Scientist: What stands out on this target is an arginine on a helix, a positive charge that a binder can answer with a negative one. The target is a putative restriction endonuclease domain-containing protein from Cytophagales, and the sequence may be only one domain of it.
Target sequence: MPTPVTSLTDLNLNNTYSYADYLTWQFTEVVELLRGKIMRRMGAPTDRHQALLGDLHAHFHTHLRRQACQVRIAPYDVRLPKPGRTADAAIYTVVLPDLCVICDPGKIEPRGCLGAPDLIIEIVSPRTAARDWKDKFDLYEEAGVLEYWIVLPQDNDISVFVLDETTARYRLVGEYAGPGPIPCRTLPGLNLNWADIFSENPA
The binder is a nanobody, and every swap starts from it or from an improved version of it.
Starting design: QVQLVESGGGLVQPGGRLRLSCAASGFTSPFVYFQWYRQSPGTERELVAAIVLNFGLTDYGDSVKGRFTISRDNAKTTVYLEMNSLKPEDTATYYCSADDSLGDYWGRGTQVTVSS

Co-folded model of the target and the binder:
């Protein structure tokens, strides 16, 4: 058995790490692996972040009761392997999206999701570099995440990207910055409105 | 075809200001990461500022924080770099660059010289 890594400072942040390495880590910091590179989560989420996530989760959870698709919220490991490379030592991307929806039950394991969720929702933190959002956008597109929502709390805005099956590229299908419905392609029956999430008076 | 054209460079006195423009066309991606880099003779290129075109999320190099501001126009066809409190150390060729997930694109550069 390899010796557990008990401090983030014992890791060289310039190295490439796999999920097999990740499983040996016994420290409290929340980290992600993006193509084998450690991405640290800096600081606790704000109250506003948690309020937005809570409202989103409540709508998805309520809609999904007794349905095949399932919703999960962070912390929840989502492993995004290259095709045919599902051994722990061959997985270099592990993300913890704020919210995801998984419609294939074969992807759900005790340690989290193995493979692309159908939907990922992420709430932008001002502590995360703009380059990291570009990298995540590219990663989710490559991994085949069918629908990706980027929530901008400062702007009360949700941008929705849907993967075009023909080109395997994301298309921006909507920007929702004011009152009205927010369609979800993954869940066409979901009845979600902008006001339910972004009310001037927190829910 | 993606094209990036810088303008607005020139000679300015220390403490002065300039605004650089990067006219951009030909993107098909909905998520474009735009960057200003600079390079002085004998040095490696240095990131100055970056913006995610669709969202206005920005990053700044440590040496320019508080002095430079990156922005874009409403049509999202031009990216600006507002440079204030210029120092001789800011003298460089400034390049705009874009990553649209299909490629990395570069402009030809515009010279900024900060001198008495």
């Amino acid at each position: 058995m390899p010796t557990p890594v008990t401090s983030l400072t014992d890791l060289n942040l310039n190295n490439t790490y796999s999920y097999a390495d990740y499983l040996t880590w016994q420290f409290t910091e929340v980290v992600e692996l993006l193509r084998g590179k450690i991405m640290r989560r800096m600081g606790a989420p704000t109250d506003r972040h948690q309020a937005l996530l809570g409202d989103l989760h409540a709508h998805f959870h309520t809609h999904l009761r007794r349905q095949a698709c399932q919703v999960r919220i962070a912390p929840y490991d989502v492993r995004l392997p290259k095709p045919g490379r599902t051994a722990d030592a061959a997985i270099y991307t592990v993300v913890l999206p704020d919210l995801c929806v998984i419609c294939d039950p074969g992807k759900i394991e005790p340690r989290g999701c193995l493979g692309a969720p159908d939907l990922i929702i992420e709430i932008v933190s001002p502590r995360t570099a703009a380059r990291d959002w570009k990298d995540k956008f590219d990663l989710y597109e490559e991994a085949g995440v069918l629908e990706y929502w980027i929530v901008l709390p400062q702007d009360n805005d949700i941008s929705v990207f849907v993967l075009d099956e023909t080109t395997a590229r994301y298309r921006l299908v909507g920007e929702y910055a004011g009152p009205g419905p927010i369609p979800c392609r993954t869940l066409p029956g979901l009845n979600l409105n902008w006001a339910d999430i972004f009310s001037e008076n927190p829910a | 075809q993606v094209q990036l054209v810088e303008s607005g460079g020139g000679l300015v006195q220390p403490g002065g200001r300039l605004r650089l423009s990067c006219a951009a066309s030909g993107f098909t991606s909905p998520f474009v990461y735009f960057q200003w880099y600079r390079q002085s003779p004998g040095t490696e290129r240095e990131l100055v500022a970056a913006i995610v075109l669709n969202f206005g999320l920005t990053d700044y190099g440590d040496s320019v924080k508080g002095r430079f501001t990156i922005s874009r126009d409403n049509a999202k066809t031009t990216v600006y770099l507002e440079m204030n409190s210029l120092k001789p150390e800011d003298t460089a060729t400034y390049y705009c660059s874009a990553d649209d997930s299909l490629g990395d694109y570069w402009g030809r550069g515009t010279q900024v010289t900060v001198s008495s």
Numbers simply count along each chain. What does the starting nanobody place on that arginine and around it?

Colleague: First, a caution: the structures and the outcomes here are all computed, and no assay stands behind them. The arginine is the target's R131. In the model, the binder's D99, in CDR3, forms a salt bridge with it, though D99 also lies near the target's acidic D138. S101 hydrogen-bonds to K134 and D138. From CDR2, the side chain of D59 hydrogen-bonds to the backbone of A130 and R131, and F55 sits among I150, L152, S159 and F161 on the strands. CDR1 adds P30, F31 and Y33.

Scientist: Take the first step, a double swap in CDR2: N to Y at position 54 and D to F at position 59. What happens?

Colleague: With N54Y and D59F together, the design is predicted to bind far more weakly, so the start remains the best design so far. N54 only grazes the target's E175, while D59 holds the backbone of A130 and R131. With both replaced, the model no longer places the binder with confidence. Phenylalanine can't make the hydrogen bonds of an aspartate side chain, which may be part of the reason, but the pair doesn't show which swap does the harm.

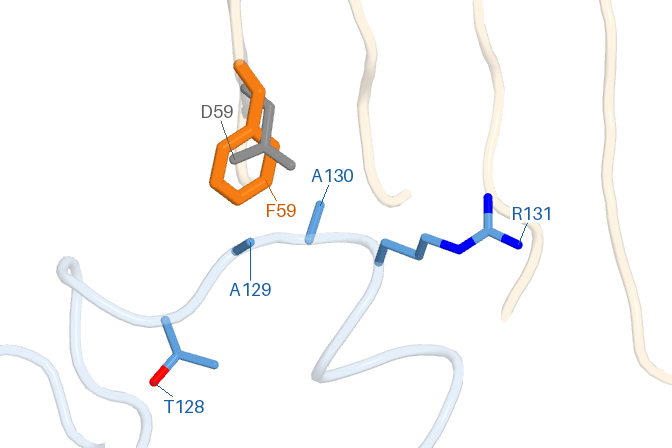
Close-up of the D59F swap, with the old side chain in gray, the new one in orange and the target's T128, A129, A130 and R131 in blue. Each close-up shows one of several predicted models, with close polar atoms joined by dashes; the description keeps to bonds found in a majority of the models.

Scientist: Now N to D at position 54, alone. It's a small change in size but adds a negative charge.

Colleague: N54D is predicted to weaken binding by a large margin, and it is not kept. The new aspartate lies close to the target's E175, so two negative charges face each other. The whole binder shifts in the model: F55 loses S159 and F161, while P30 trades F161 for L172. Charge repulsion is the likely reason, though that is an inference.

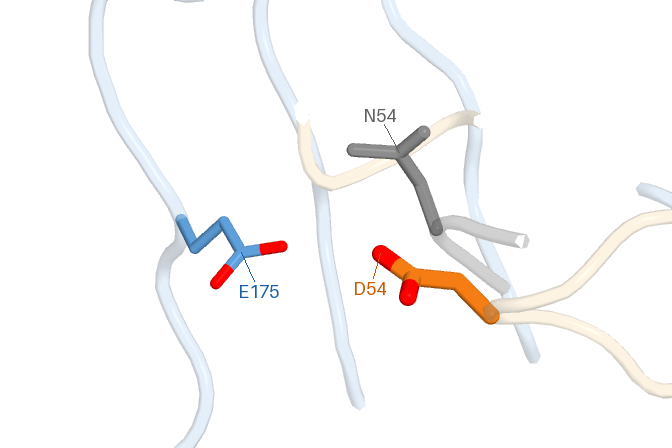
Close-up of the N54D swap beside the target's E175.

Scientist: Over to CDR3, then. What does L to Y at position 102 do?

Colleague: L102Y is predicted to leave binding about the same, so the starting design still stands. Leucine rests against the target's R169, and so does tyrosine. L57 also picks up a contact with L152, without a visible benefit. Perhaps R169 offers a surface that accepts either side chain.

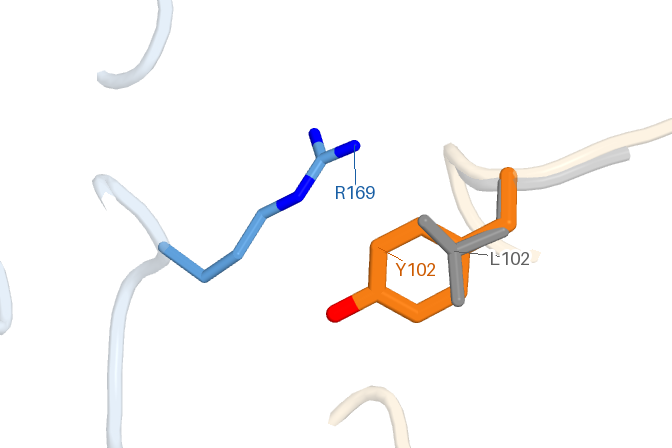
Close-up of the L102Y swap at the target's R169.

Scientist: And F to M at position 31, in CDR1? That trades an aromatic ring for a flexible chain.

Colleague: F31M also makes little difference to predicted binding, and the start is retained. The phenylalanine touches the target's W133, K134 and F137; the methionine keeps K134 and F137 but not W133. Both side chains are large and mostly nonpolar, which may be why one can stand in for the other.

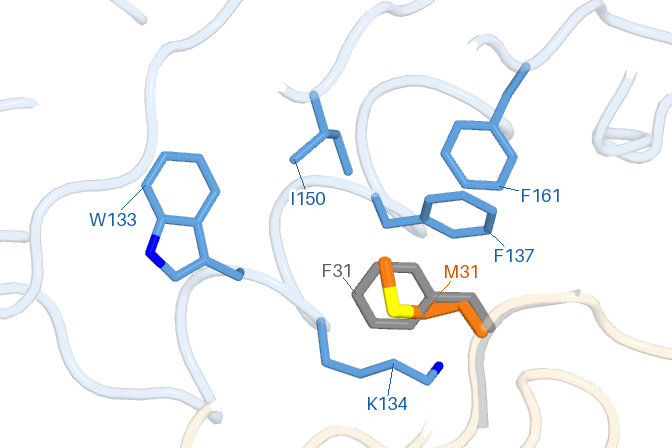
Close-up of the F31M swap, with the target's W133, K134, F137, I150 and F161.

Scientist: Back to position 59, with D to W as a single swap.

Colleague: D59W is expected to be a much weaker binder, and the starting design is unchanged. The aspartate's hydrogen bonds to the backbone of A130 and R131 have no counterpart, because the model finds no reliable placement for the binder. Tryptophan is far bulkier and has no negative charge, so it is probably a poor substitute. This time only position 59 changes, so the loss belongs to this swap.

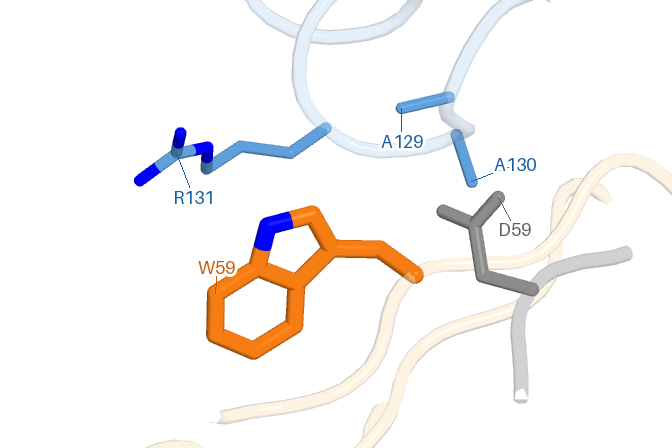
Close-up of the D59W swap, with the target's A129, A130 and R131.

Scientist: What about L to V at position 57, in CDR2? Both are oily, but valine is shorter.

Colleague: L57V is predicted to diminish binding strongly, so it is dropped. Leucine sits against the target's V124 and W133; valine meets A130 instead. Nearby, F55 loses S159 and D59 loses its packing against A130. The shorter side chain probably can't fill the same space.

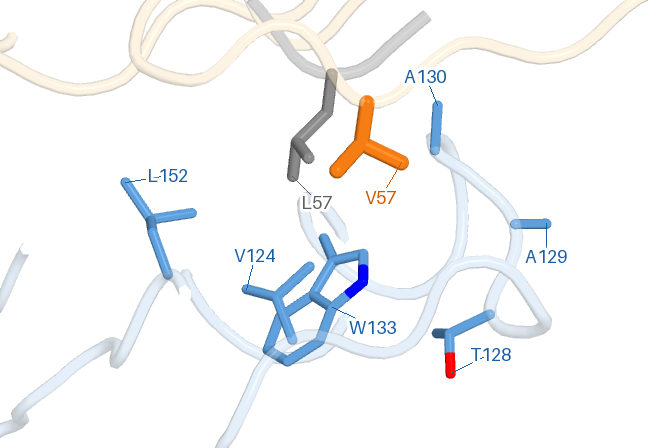
Close-up of the L57V swap, with the target's V124, T128, A129, A130, W133 and L152.

Scientist: The next step changes two CDR2 positions at once: L to N at position 57 and D to S at position 59.

Colleague: L57N with D59S is predicted to be far weaker, and the start carries on. The model has no dependable position for either new residue, so the old contacts with V124 and W133, and with the backbone of A130 and R131, can't be counted on. The pair removes an oily side chain and a charged one, and either loss could matter. The blame can't be divided from this step.

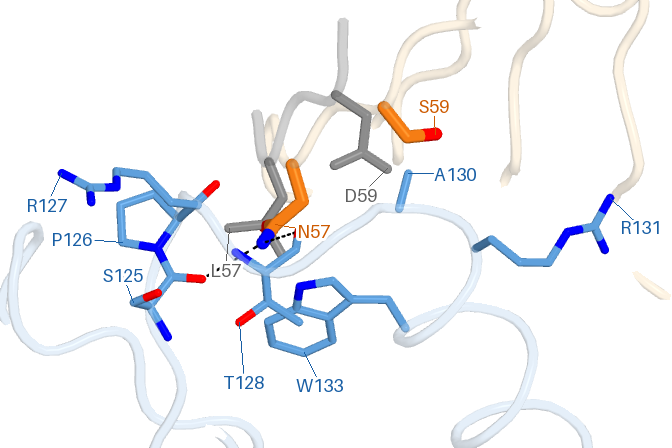
Close-up of the L57N and D59S swaps, with the target's S125, P126, R127, T128, A130, R131 and W133.

Scientist: Another pair: F to M at position 31 in CDR1, with L to S at position 102 in CDR3.

Colleague: F31M plus L102S is predicted to strengthen binding, and the pair becomes the best design so far. M31 touches W133, K134 and F137, as the phenylalanine did, and its backbone now hydrogen-bonds to K134. S102 only brushes R169, where leucine had a fuller contact. F31M alone makes little difference, but L102S isn't tested alone, so the gain belongs to the pair.

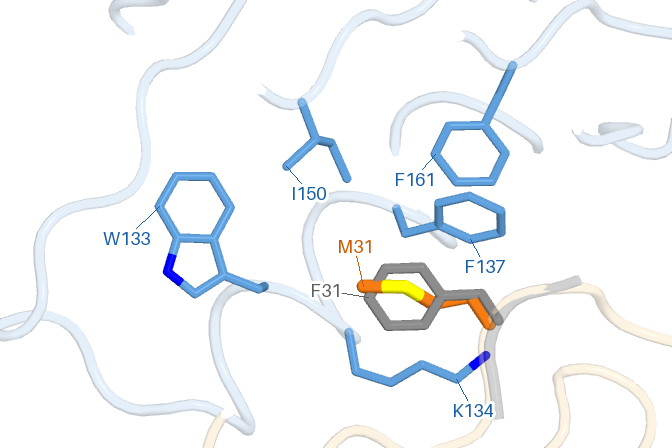
Close-up of the F31M swap from this pair, with the target's W133, K134, F137, I150 and F161.

Scientist: On that new background, V to S at position 52, in CDR2.

Colleague: V52S is predicted to weaken binding sharply, so V52 stays. Valine sits against the target's A130, while serine scarcely reaches it. D59 also loses its hydrogen bond to the backbone of R131. A small polar side chain is likely a poor replacement for an oily one here.

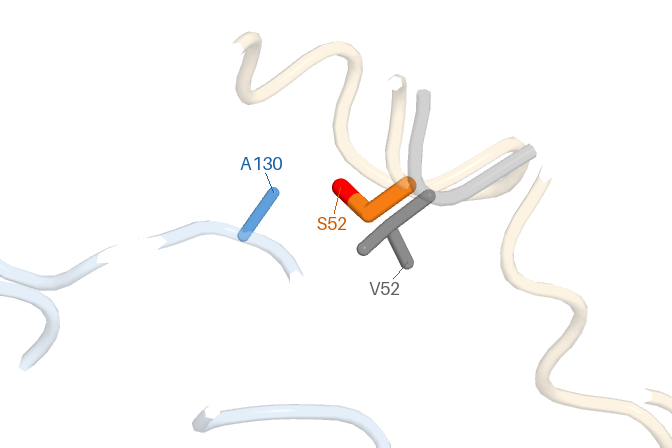
Close-up of the V52S swap at the target's A130.

Scientist: And Y to S at position 33, in CDR1?

Colleague: Y33S is expected to be a far weaker binder, and the best design so far keeps its tyrosine. Y33 spreads over the target's A130, R131 and K134; serine holds on to K134 only. D99 also ends up near D135, another negative charge. The simplest inference is that serine is too small to cover what tyrosine covers.

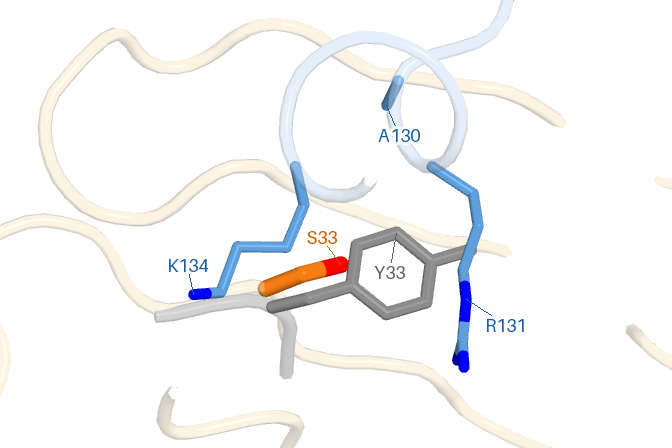
Close-up of the Y33S swap, with the target's A130, R131 and K134.

Scientist: Position 52 again, this time V to L, a slightly longer oily side chain.

Colleague: V52L is predicted to boost binding, and it is carried forward with F31M and L102S. The contact moves from A130 to K134, where leucine may lie along the oily part of the lysine side chain. M31 gains a contact with F161 as well. Leucine's extra length is a plausible reason for the gain.

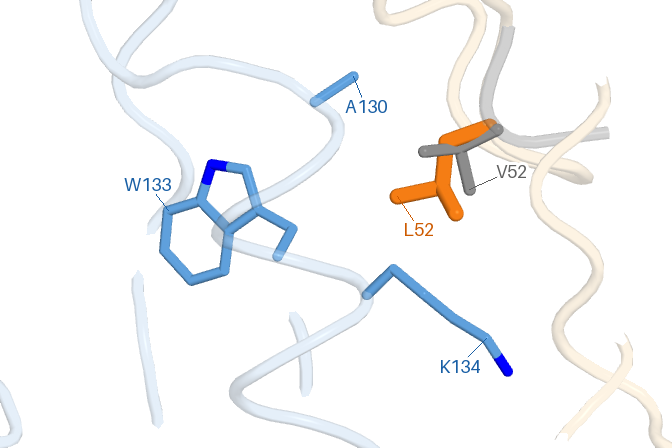
Close-up of the V52L swap, with the target's A130, W133 and K134.

Scientist: What does Q to D at position 35 do? It puts a negative charge near R131.

Colleague: Q35D is predicted to weaken binding, though not as severely as some swaps, and Q35 is kept. The glutamine has only a marginal contact with R131, and the aspartate has no steady contact at all. D59 loses its packing against A130 and its hydrogen bond to the backbone of R131. So the added charge doesn't engage the arginine in the model, and the contacts don't say why D59 is disturbed.

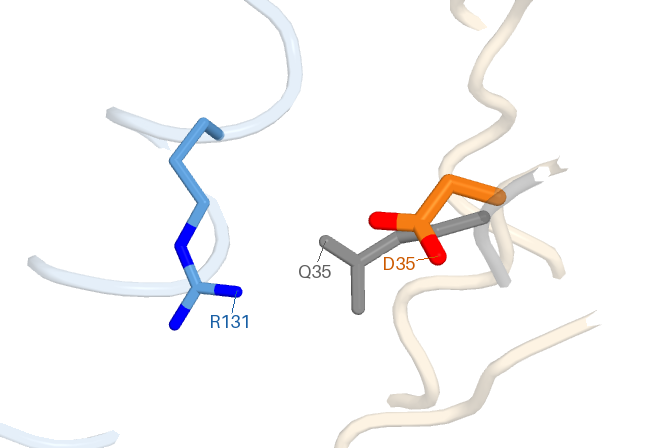
Close-up of the Q35D swap near the target's R131.

Scientist: Back to position 54, with N to L.

Colleague: N54L is predicted to strengthen binding, and it joins the best design so far. In this background the asparagine has no steady contact with the target. The leucine sits against F161 and L172, and P30 gains L172 too. An oily side chain meeting oily neighbours is the likely reason.

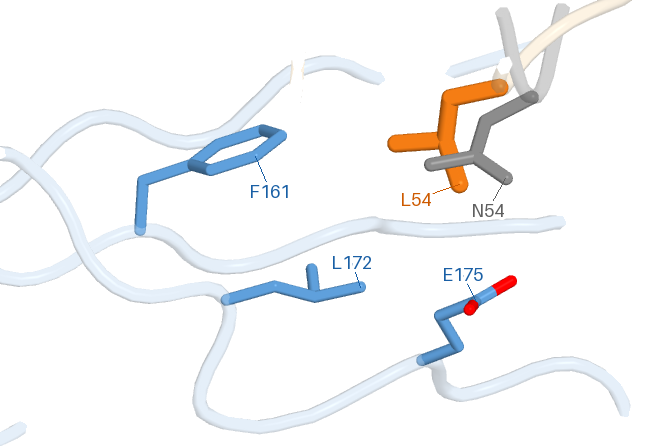
Close-up of the N54L swap, with the target's F161, L172 and E175.

Scientist: With leucine now at position 52, what does L to F do there?

Colleague: L52F is predicted to diminish binding greatly, so L52 remains. The leucine's contact with K134 has no trustworthy replacement, as the model can't settle the binder on the target. Phenylalanine is oily too, so its larger, rigid ring may be what doesn't fit.

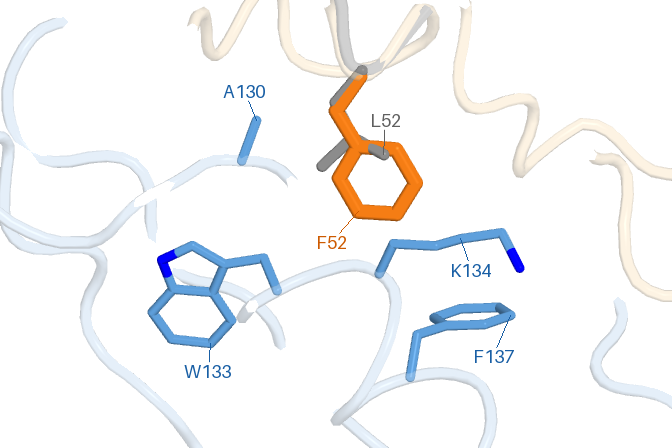
Close-up of the L52F swap, with the target's A130, W133, K134 and F137.

Scientist: M to D at position 31, then?

Colleague: M31D is expected to bind much more weakly, and M31 is retained. The backbone hydrogen bond to K134 survives, as does the contact with F137, but F161 is lost and the new charge lies near the target's D138. P30 also loses L172, and F55 loses S159. L52 gains W133, and the backbone of D100 gains a hydrogen bond to R169, yet neither makes up for it. Repulsion between the two acids probably contributes.

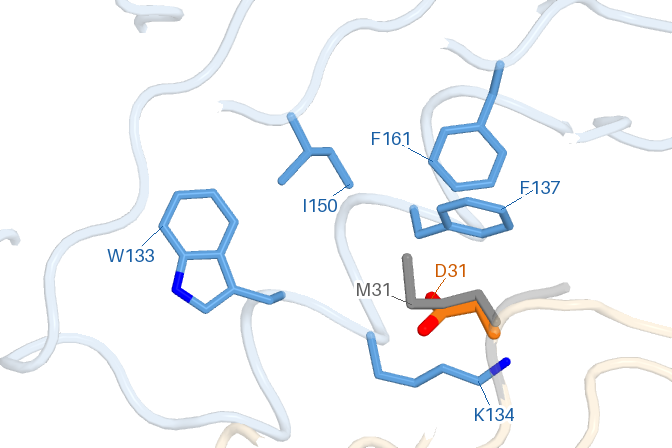
Close-up of the M31D swap, with the target's W133, K134, F137, I150 and F161.

Scientist: And Y to I at position 33?

Colleague: Y33I is predicted to weaken binding, by less than Y33S does, and Y33 stays. The isoleucine touches the same three residues, A130, R131 and K134, and Q35 even gains a hydrogen bond to R131. The contacts therefore don't explain the loss. Isoleucine lacks tyrosine's aromatic ring and hydroxyl, and either may matter.

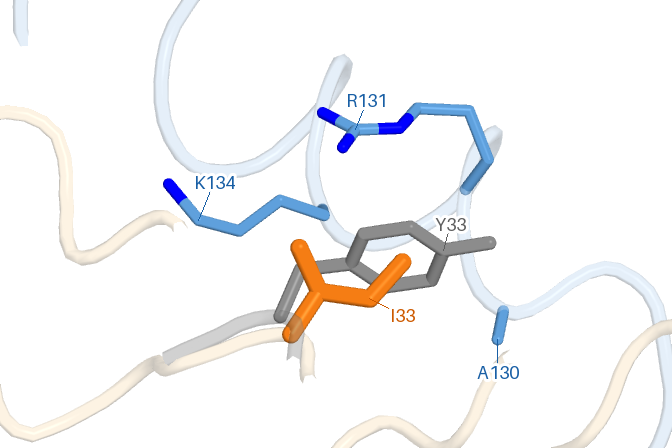
Close-up of the Y33I swap, with the target's A130, R131 and K134.

Scientist: So which design comes out on top, and what does it carry?

Colleague: The best overall has F31M, V52L, N54L and L102S, and is predicted to bind far more strongly than the start.
Final design: QVQLVESGGGLVQPGGRLRLSCAASGFTSPMVYFQWYRQSPGTERELVAAILLLFGLTDYGDSVKGRFTISRDNAKTTVYLEMNSLKPEDTATYYCSADDSSGDYWGRGTQVTVSS

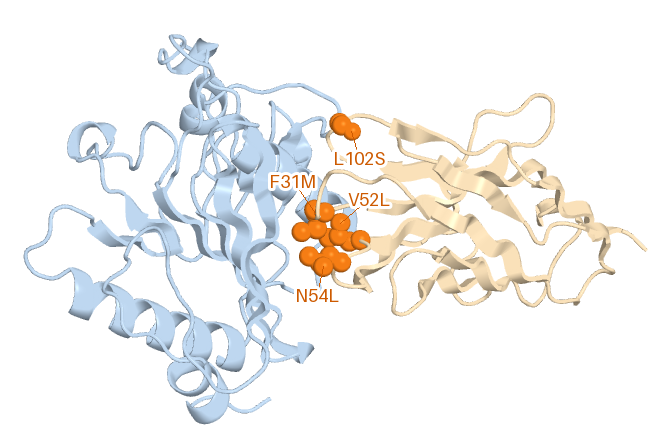
The whole final complex, with the target in pale blue, the binder in pale orange and the side chains that differ from the start as orange spheres.

Scientist: What does this target want from a binder?

Colleague: The predictions favor an oily CDR1 and CDR2 surface framed by a few exact polar contacts. At position 54, leucine suits F161 and L172, while aspartate meets E175 badly. Position 52 wants a mid-sized oily side chain: leucine does better than valine, serine is too small and phenylalanine fails. Position 31 takes phenylalanine or methionine, but not aspartate.

Scientist: And the positions where the original residue stays?

Colleague: Keep Y33, since both serine and isoleucine cost binding. Keep D59 for the backbone of A130 and R131: tryptophan fails alone, and phenylalanine and serine fail only in pairs, so their own effects are less certain. L57 is favored over valine, although in the final model it touches A130 rather than V124 and W133, so its exact role is unclear. Q35 is better than aspartate. Position 102 looks tolerant, with serine's own effect unresolved. D99, S101, F55 and P30 are never varied; their contacts, including the D99 salt bridge to R131, argue for keeping them, but that is untested. Above all, avoid new acids near E175 or D138, and don't assume that a bigger side chain means a better fit.